Designing a minibinder for a helical face and its neighbouring loop

How does a small protein hold on to a surface where alanines offer little to grip, larger nonpolar side chains sit among arginines, and a nearby loop presents polar backbone? That was the problem posed by this site on the large polyvalent protein-associated domain-containing protein from Eubacteriales.

The target sequence, possibly a single domain, was: MEREQACEQATHLAGTVREYMTLLEQAPPLRAQGLTGDFRVLADFNGTVLAGHQTKFGIHFVTWDRDFRWTGLNYGHYFQENYVAAKQDFAIRSGLVPQHQVFNQEQLTEIFHCCADTLNTNLNLSPKQEAYIRDIQEQIESGIPDITEQLREQEHQPTEPYIPQQTM

The starting binder, 83 residues long, was: MRRAAYFLLMIFIAFYRQMGDTFSRKELREVFNYLLKQFGFTPNSGELDSIIDKIADIDFDDEEEYDEQVEILADELEEILNQ

In silico complex, binder last:
């Protein structure tokens, strides 16, 4: 039901908003040469910064690499309102999460197809192998609720290599 | 546009009635703003405060007041979304 889905989205948004607004309450100002705007440091690890700032469209999020030699910032990735994507990018850039353990949406779609093909055509799957493959599909479906509709549209959305980069 | 505004208002009011009193005003504005963005609207987030203030003053046990206020707020939201 459209109304029930919208209510669930509002509840999920509320949880996300609570998380980053709590971080913003204690966030120090981000200070860097050439930086304009009132950016706040939400996370800082291993030379990578997750920052947020107030705009007329709400809180927007950016990740940067700190300048190794000076107080500058390099290679900004801009996520606008998408806190979840900014947090994921921070985890990868900072090294908290290895890159090879994270797939983008298009990669997940192809993995889902491979799982489906294997379940349909491989006559030698053990019950344990089948359970693993079905578990993989279930996890992907939880993150891409309309995966069938996206596959019909056949769009390629390479989120990771296509993120615009800017230098300060 | 009026039907979309009414629908989105009803969703936000349902959220507000369930758990809205645990959220600050700034948090409520952010939630409402991003709910609207998920349906393709990009209002100036500062324009939502009047609607949120009025929702907080509704006596939800008074069905006649509730129905009247919802219609007023839907008109106000529609005006904001038409910019």
């Amino acid at each position: 039901m459209e109304r029930e889905q919208a209510c669930e989205q509002a509840t999920h948004l509320a949880g996300t908003v609570r998380e980053y607004m709590t971080l913003l309450e204690q966030a120090p100002p981000l200070r860097a040469q050439g930086l304009t705007g009132d950016f706040r440091v939400l996370a800082d690890f291993n030379g990578t910064v997750l920052a947020g700032h107030q705009t007329k469209f709400g809180i927007h999020f950016v990740t940067w690499d700190r300048d190794f030699r000076w107080t500058g910032l390099n290679y900004g990735h801009y996520f606008q309102e998408n806190y979840v994507a900014a947090k994921q990018d921070f985890a990868i850039r900072s090294g908290l999460v290895p890159q090879h353990q994270v797939f983008n949406q298009e990669q997940l779609t192809e993995i889902f197809h491979c799982c489906a093909d294997t379940l349909n055509t491989n006559l030698n799957l053990s019950p344990k192998q089948e359970a693993y493959i079905r578990d993989i599909q279930e996890q992907i479906e939880s993150g891409i609720p309309d995966i069938t509709e996206q596959l019909r549209e056949q769009e390629h959305q390479p989120t990771e290599p296509y993120i615009p980069q800017q230098t300060m | 546009m009026r039907r979309a505004a009414y629908f989105l208002l009803m969703i936000f009011i349902a959220f507000y009635r369930q758990m809205g009193d645990t959220f600050s005003r700034k948090e409520l504005r952010e939630v409402f703003n991003y709910l609207l963005k998920q349906f393709g609207f990009t209002p100036n987030s500062g324009e939502l405060d009047s609607i949120i203030d009025k929702i907080a003053d509704i006596d939800f046990d008074d069905e006649e007041e509730y129905d009247e206020q919802v219609e007023i707020l839907a008109d106000e939201l529609e005006e904001i979304l038409n910019q």

All structures and effects on binding were computed, not measured, and may be mistaken.

Round one made the change F15L in the binder's first helix, where Phe15 rested on target Ala14. This was predicted to weaken binding greatly, and the starting design remained the current lead. The variant had no reliable placement; perhaps leucine could not reach far enough toward so small a partner.

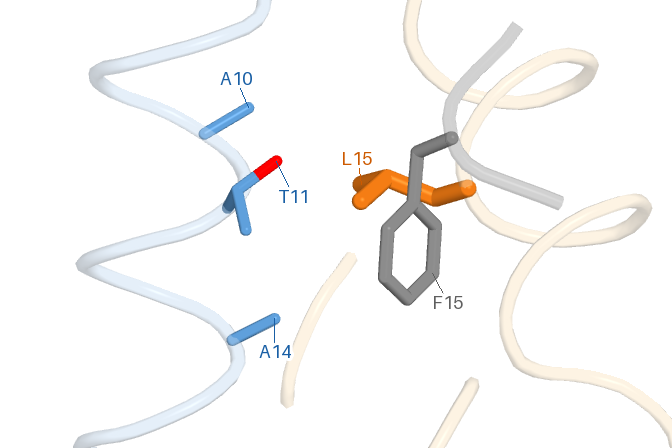
F15L is shown with the old side chain gray, the new one orange, and target Ala10, Thr11 and Ala14 blue. These views use one predicted model apiece and draw its polar contacts as dashes; the text counts only contacts that most of the models share.

Round two combined M10N and I72E. Binder Met10, in the first helix, grazed target Arg3, while Ile72, in the fourth, had no lasting target contact. The modelled interface improved, and both changes were carried forward. Asn10 still only brushed Arg3 and Glu72 found no steady partner, so the contacts did not explain the gain, and neither change could be credited alone.

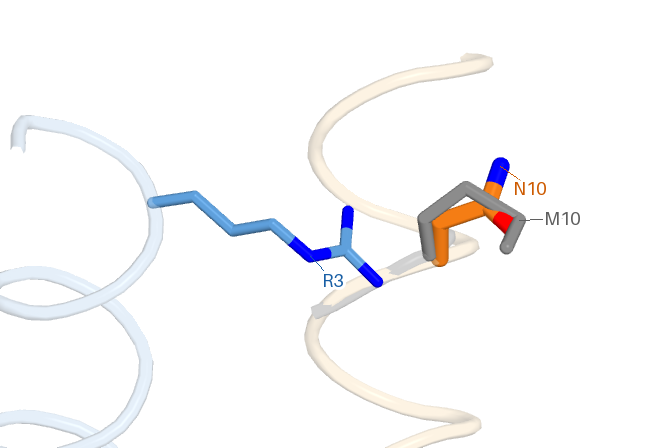
M10N is shown beside target Arg3.

Round three tried F7M, replacing a first-helix ring that lay against target Ala6. The variant was expected to be a weaker binder and was dropped. Met7 made no persistent contact, and binder Ile11 lost target Cys7, suggesting that the ring helped seat this stretch of helix.

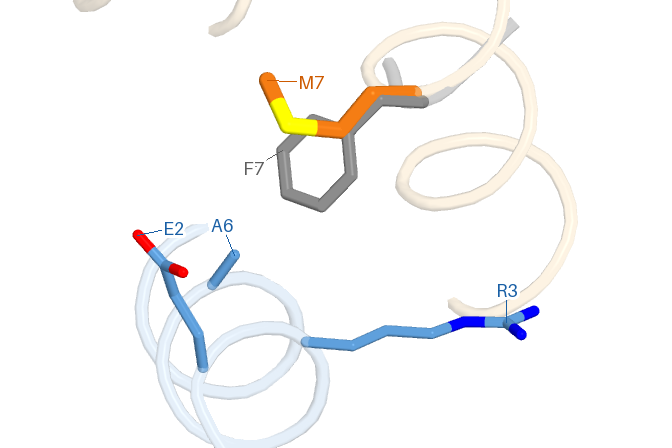
F7M appears with target Glu2, Arg3 and Ala6.

In round four, L35Q altered a second-helix leucine that only skimmed target Ala10 and Leu13. The modelled interface deteriorated sharply, and leucine stayed. No dependable complex emerged. Glutamine may have been too polar for these surroundings, or may have disturbed the binder's own packing.

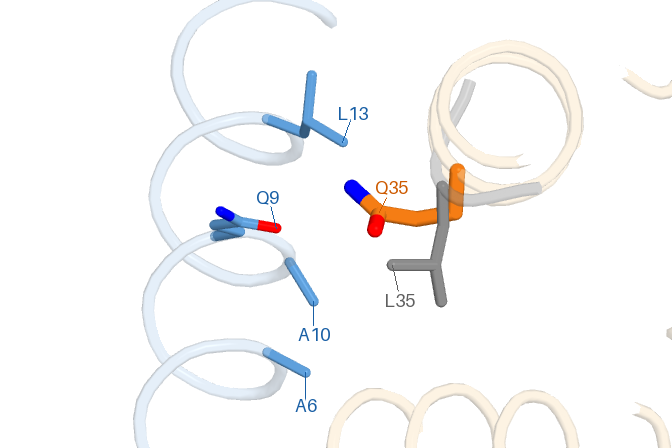
L35Q is overlaid on the earlier pose, near target Ala10 and Leu13.

Round five introduced I11Q in the first helix, where isoleucine touched target Arg3, Ala6 and Cys7. Binding was predicted to weaken, and the change was set aside. Gln11 kept contact with Ala6 and hydrogen bonded to its backbone and to target Gln9, while binder Phe15 gained target Ala10. The new bonds probably did not repay the lost nonpolar contact and the cost of taking an amide out of water.

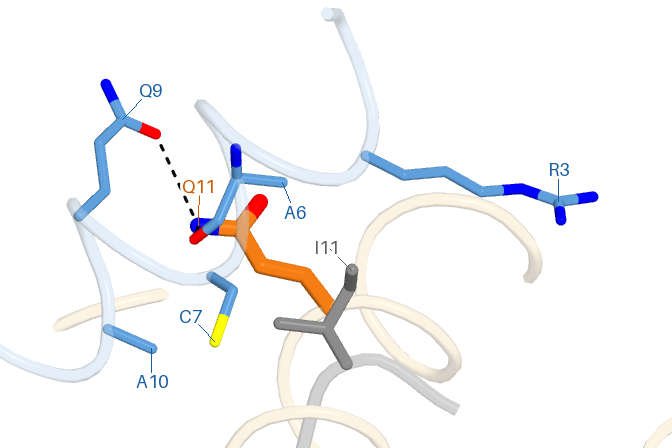
I11Q is shown among target Arg3, Ala6, Cys7, Gln9 and Ala10.

Round six tested Y34E, at a second-helix tyrosine lying against target Leu13 and Glu81. A far weaker binder was expected, so the current lead stood. The variant could not be positioned with confidence, plausibly because it brought a negative charge beside both a leucine and another carboxylate.

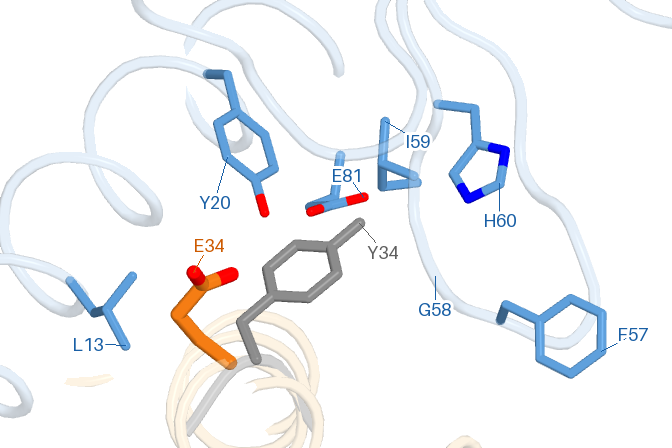
Y34E is overlaid on the earlier pose, near target Leu13, Ile59 and Glu81.

Round seven made T22V at the end of the first helix, where threonine hydrogen bonded to target Arg18 through both backbone and side chain. This was predicted to weaken binding severely and was not kept. The binding arrangement became uncertain. Valine has threonine's shape without its hydroxyl, which suggested that polarity mattered here.

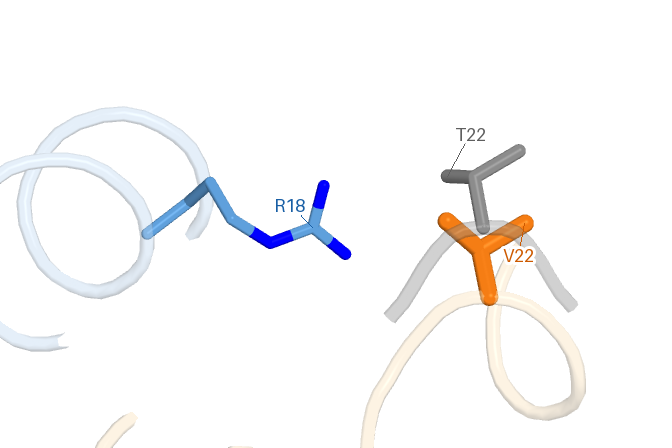
T22V appears beside target Arg18.

In round eight, E27I replaced a second-helix glutamate that leaned on target Met21. The modelled interface deteriorated greatly, and glutamate was retained. No convincing fit was found. With target Arg18 nearby, a flexible, acidic side chain may have suited this spot better than a branched hydrocarbon.

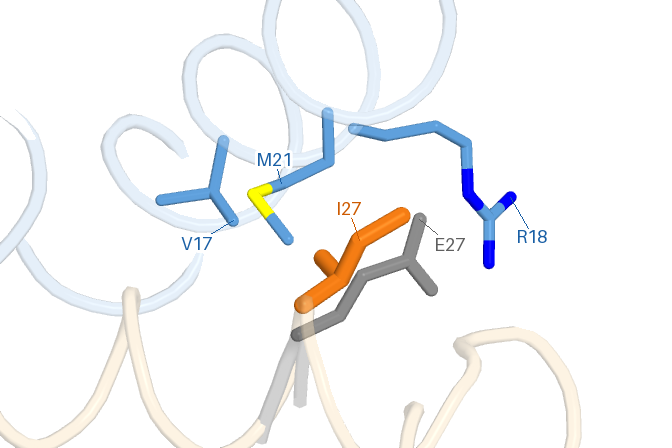
E27I is overlaid on the earlier pose, with target Val17, Arg18 and Met21.

Round nine paired T22E with E27L, changing the threonine bonded to target Arg18 and the glutamate touching target Met21. The result was expected to be a much weaker binder and was discarded. Its position on the target was unresolved. Losing Glu27 was again a possible cause, though this round could not separate the two changes.

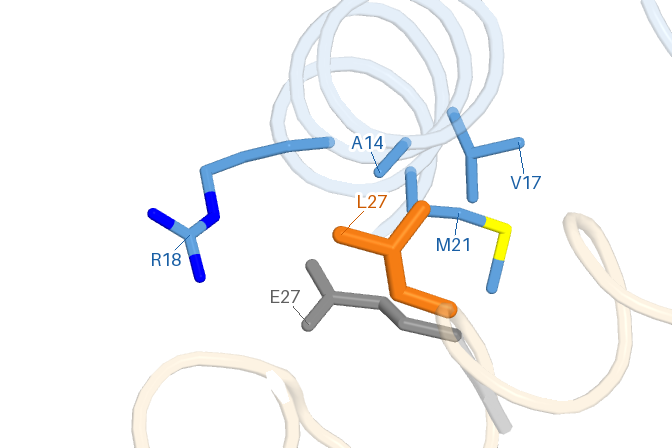
E27L is overlaid on the earlier pose, with target Ala14, Val17, Arg18 and Met21.

Round ten tried N33K in the second helix, where asparagine hydrogen bonded to the backbone of target Phe57. Predicted binding weakened sharply, so asparagine stayed. No trustworthy arrangement appeared. Lysine can also donate hydrogen bonds, but was probably too long and mobile to replace a short amide against this loop.

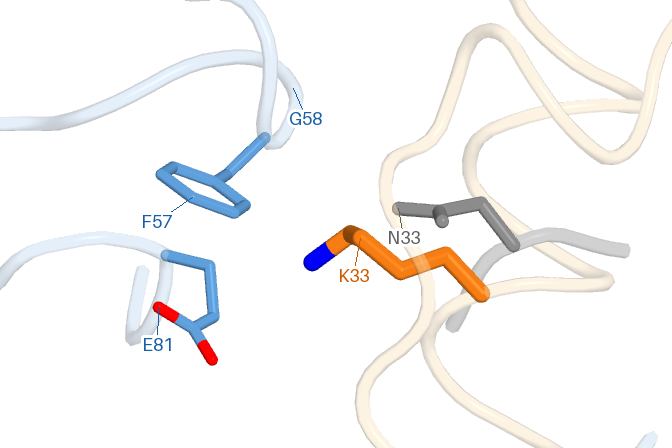
N33K is shown with target Phe57, Gly58 and Glu81.

Round eleven made Y34L, at the tyrosine that contacted target Leu13 and Glu81. The modelled interface improved, and this design became the current lead. Leu34 kept both partners, and binder Ser45, in the third helix, now lay against target Phe57. A smaller side chain that was nonpolar, unlike the earlier glutamate, may have let the binder settle against the loop.

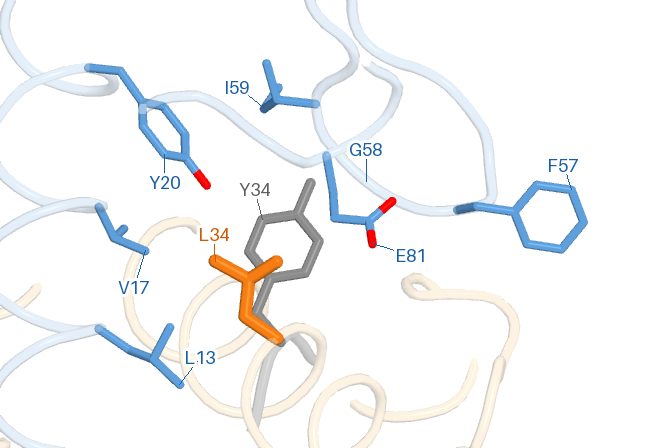
Y34L appears with target residues including Leu13, Phe57 and Glu81.

Round twelve tested I11W, at the isoleucine nestled against target Arg3, Ala6 and Cys7. The change was predicted to weaken binding greatly and was dropped. The binder found no clear seat, probably because tryptophan was too bulky. Together with the glutamine result, this pointed to a modest nonpolar space.

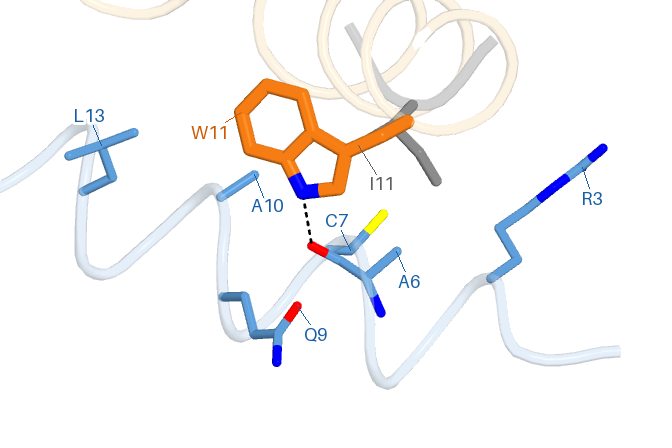
I11W is shown with target residues including Arg3, Ala6 and Cys7.

In round thirteen, T22E came alone. In the current lead, Thr22 bonded to target Arg18 only through its backbone. The variant was expected to be a stronger binder and was adopted. Glu22 preserved that bond, while binder Glu30 lost contact with target Gly58. Glu22 formed no salt bridge, but may have offered a general attraction to the arginine that valine could not. This cast suspicion on E27L in round nine, although position 34 had also changed since then.

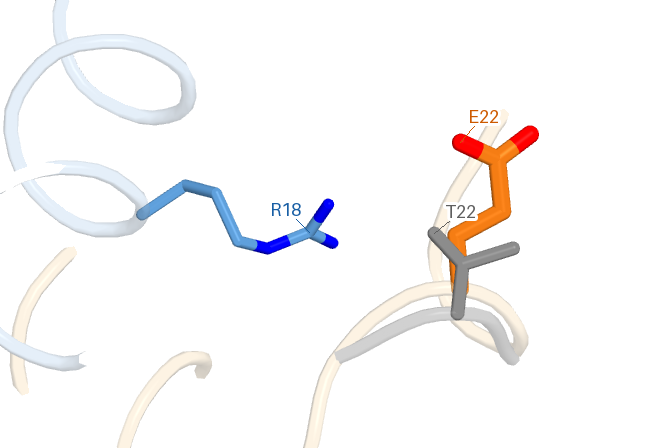
T22E appears beside target Arg18.

Round fourteen made F7Y, adding a hydroxyl to the ring that rested on target Arg3 and Ala6. The modelled interface deteriorated severely, and phenylalanine stayed. The binder took up a different pose, with Tyr7 touching target Val17, Met21 and Ile59 and hydrogen bonding to the Ile59 backbone. The original site may have accommodated the hydroxyl poorly.

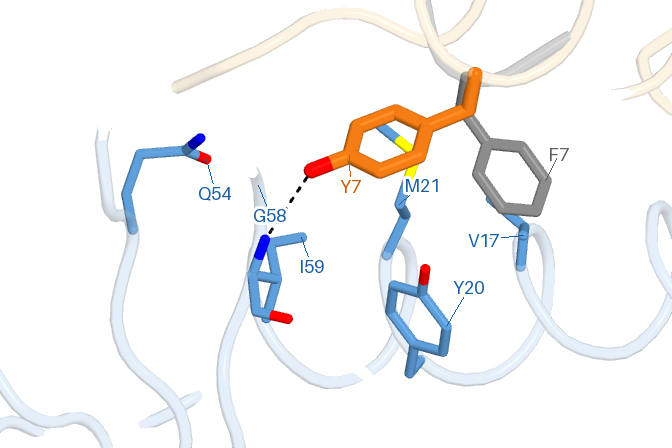
F7Y is shown with the old binder overlaid on the variant's pose, near target Val17, Met21 and Ile59.

Round fifteen tried L34F, where leucine met target Leu13 and Glu81. A far weaker binder was expected, and leucine was kept. Phe34 retained those partners and added target Val17 and Tyr20, but binder Leu35 lost its hold on Leu13. The ring may have crowded its neighbour away, consistent with leucine also outperforming tyrosine here.

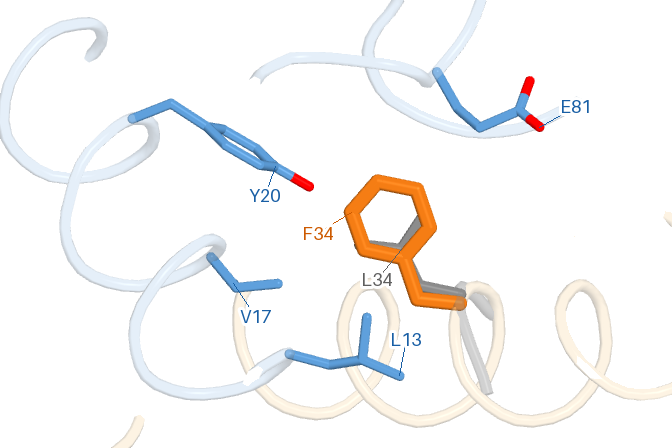
L34F is shown among target Leu13, Val17, Tyr20 and Glu81.

The best design was therefore that of round thirteen, carrying M10N, T22E, Y34L and I72E. Its interface was modelled with confidence, and it was expected to be a much stronger binder than the starting design.

Its sequence was: MRRAAYFLLNIFIAFYRQMGDEFSRKELREVFNLLLKQFGFTPNSGELDSIIDKIADIDFDDEEEYDEQVEELADELEEILNQ

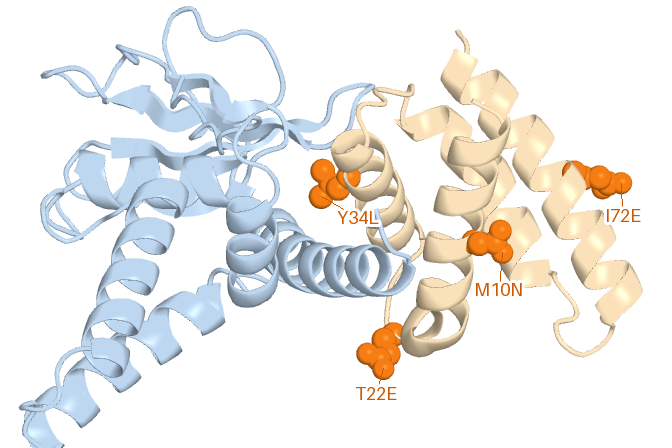
The whole final complex is shown with the target pale blue, the binder pale orange, and the side chains changed from the start as orange spheres.

What, then, did this target want? Along its helix, the predictions favored nonpolar side chains of well-matched size. Binder Phe7 offered a plain aromatic ring to target Arg3 and Ala6, binder Ile11 a compact branch to those residues and Cys7, and binder Phe15 a ring to target Ala14. Binder leucines 34 and 35 shared target Leu13. Binder Phe23 and Val31 also covered this face, though neither was varied.

At the edges, the predictions favored polar groups: binder Glu22 and Glu27 near target Arg18, with Glu27 forming a salt bridge, and the short amide of binder Asn33 against the backbone of target Phe57. Present but untested were the hydrogen bonds from binder Glu30 to target Tyr20 and Ile59 and from binder Ser45 to target Lys56, and the salt bridge from binder Lys37 to target Glu81.

On the binder, the predictions argued against methionine or tyrosine at 7, a smaller side chain at 15, polar replacements at 11, 34 and 35, bulky rings at 11 and 34, purely nonpolar residues at 22 and 27, and lysine at 33. Fit and polarity appeared to matter more than simply adding contacts.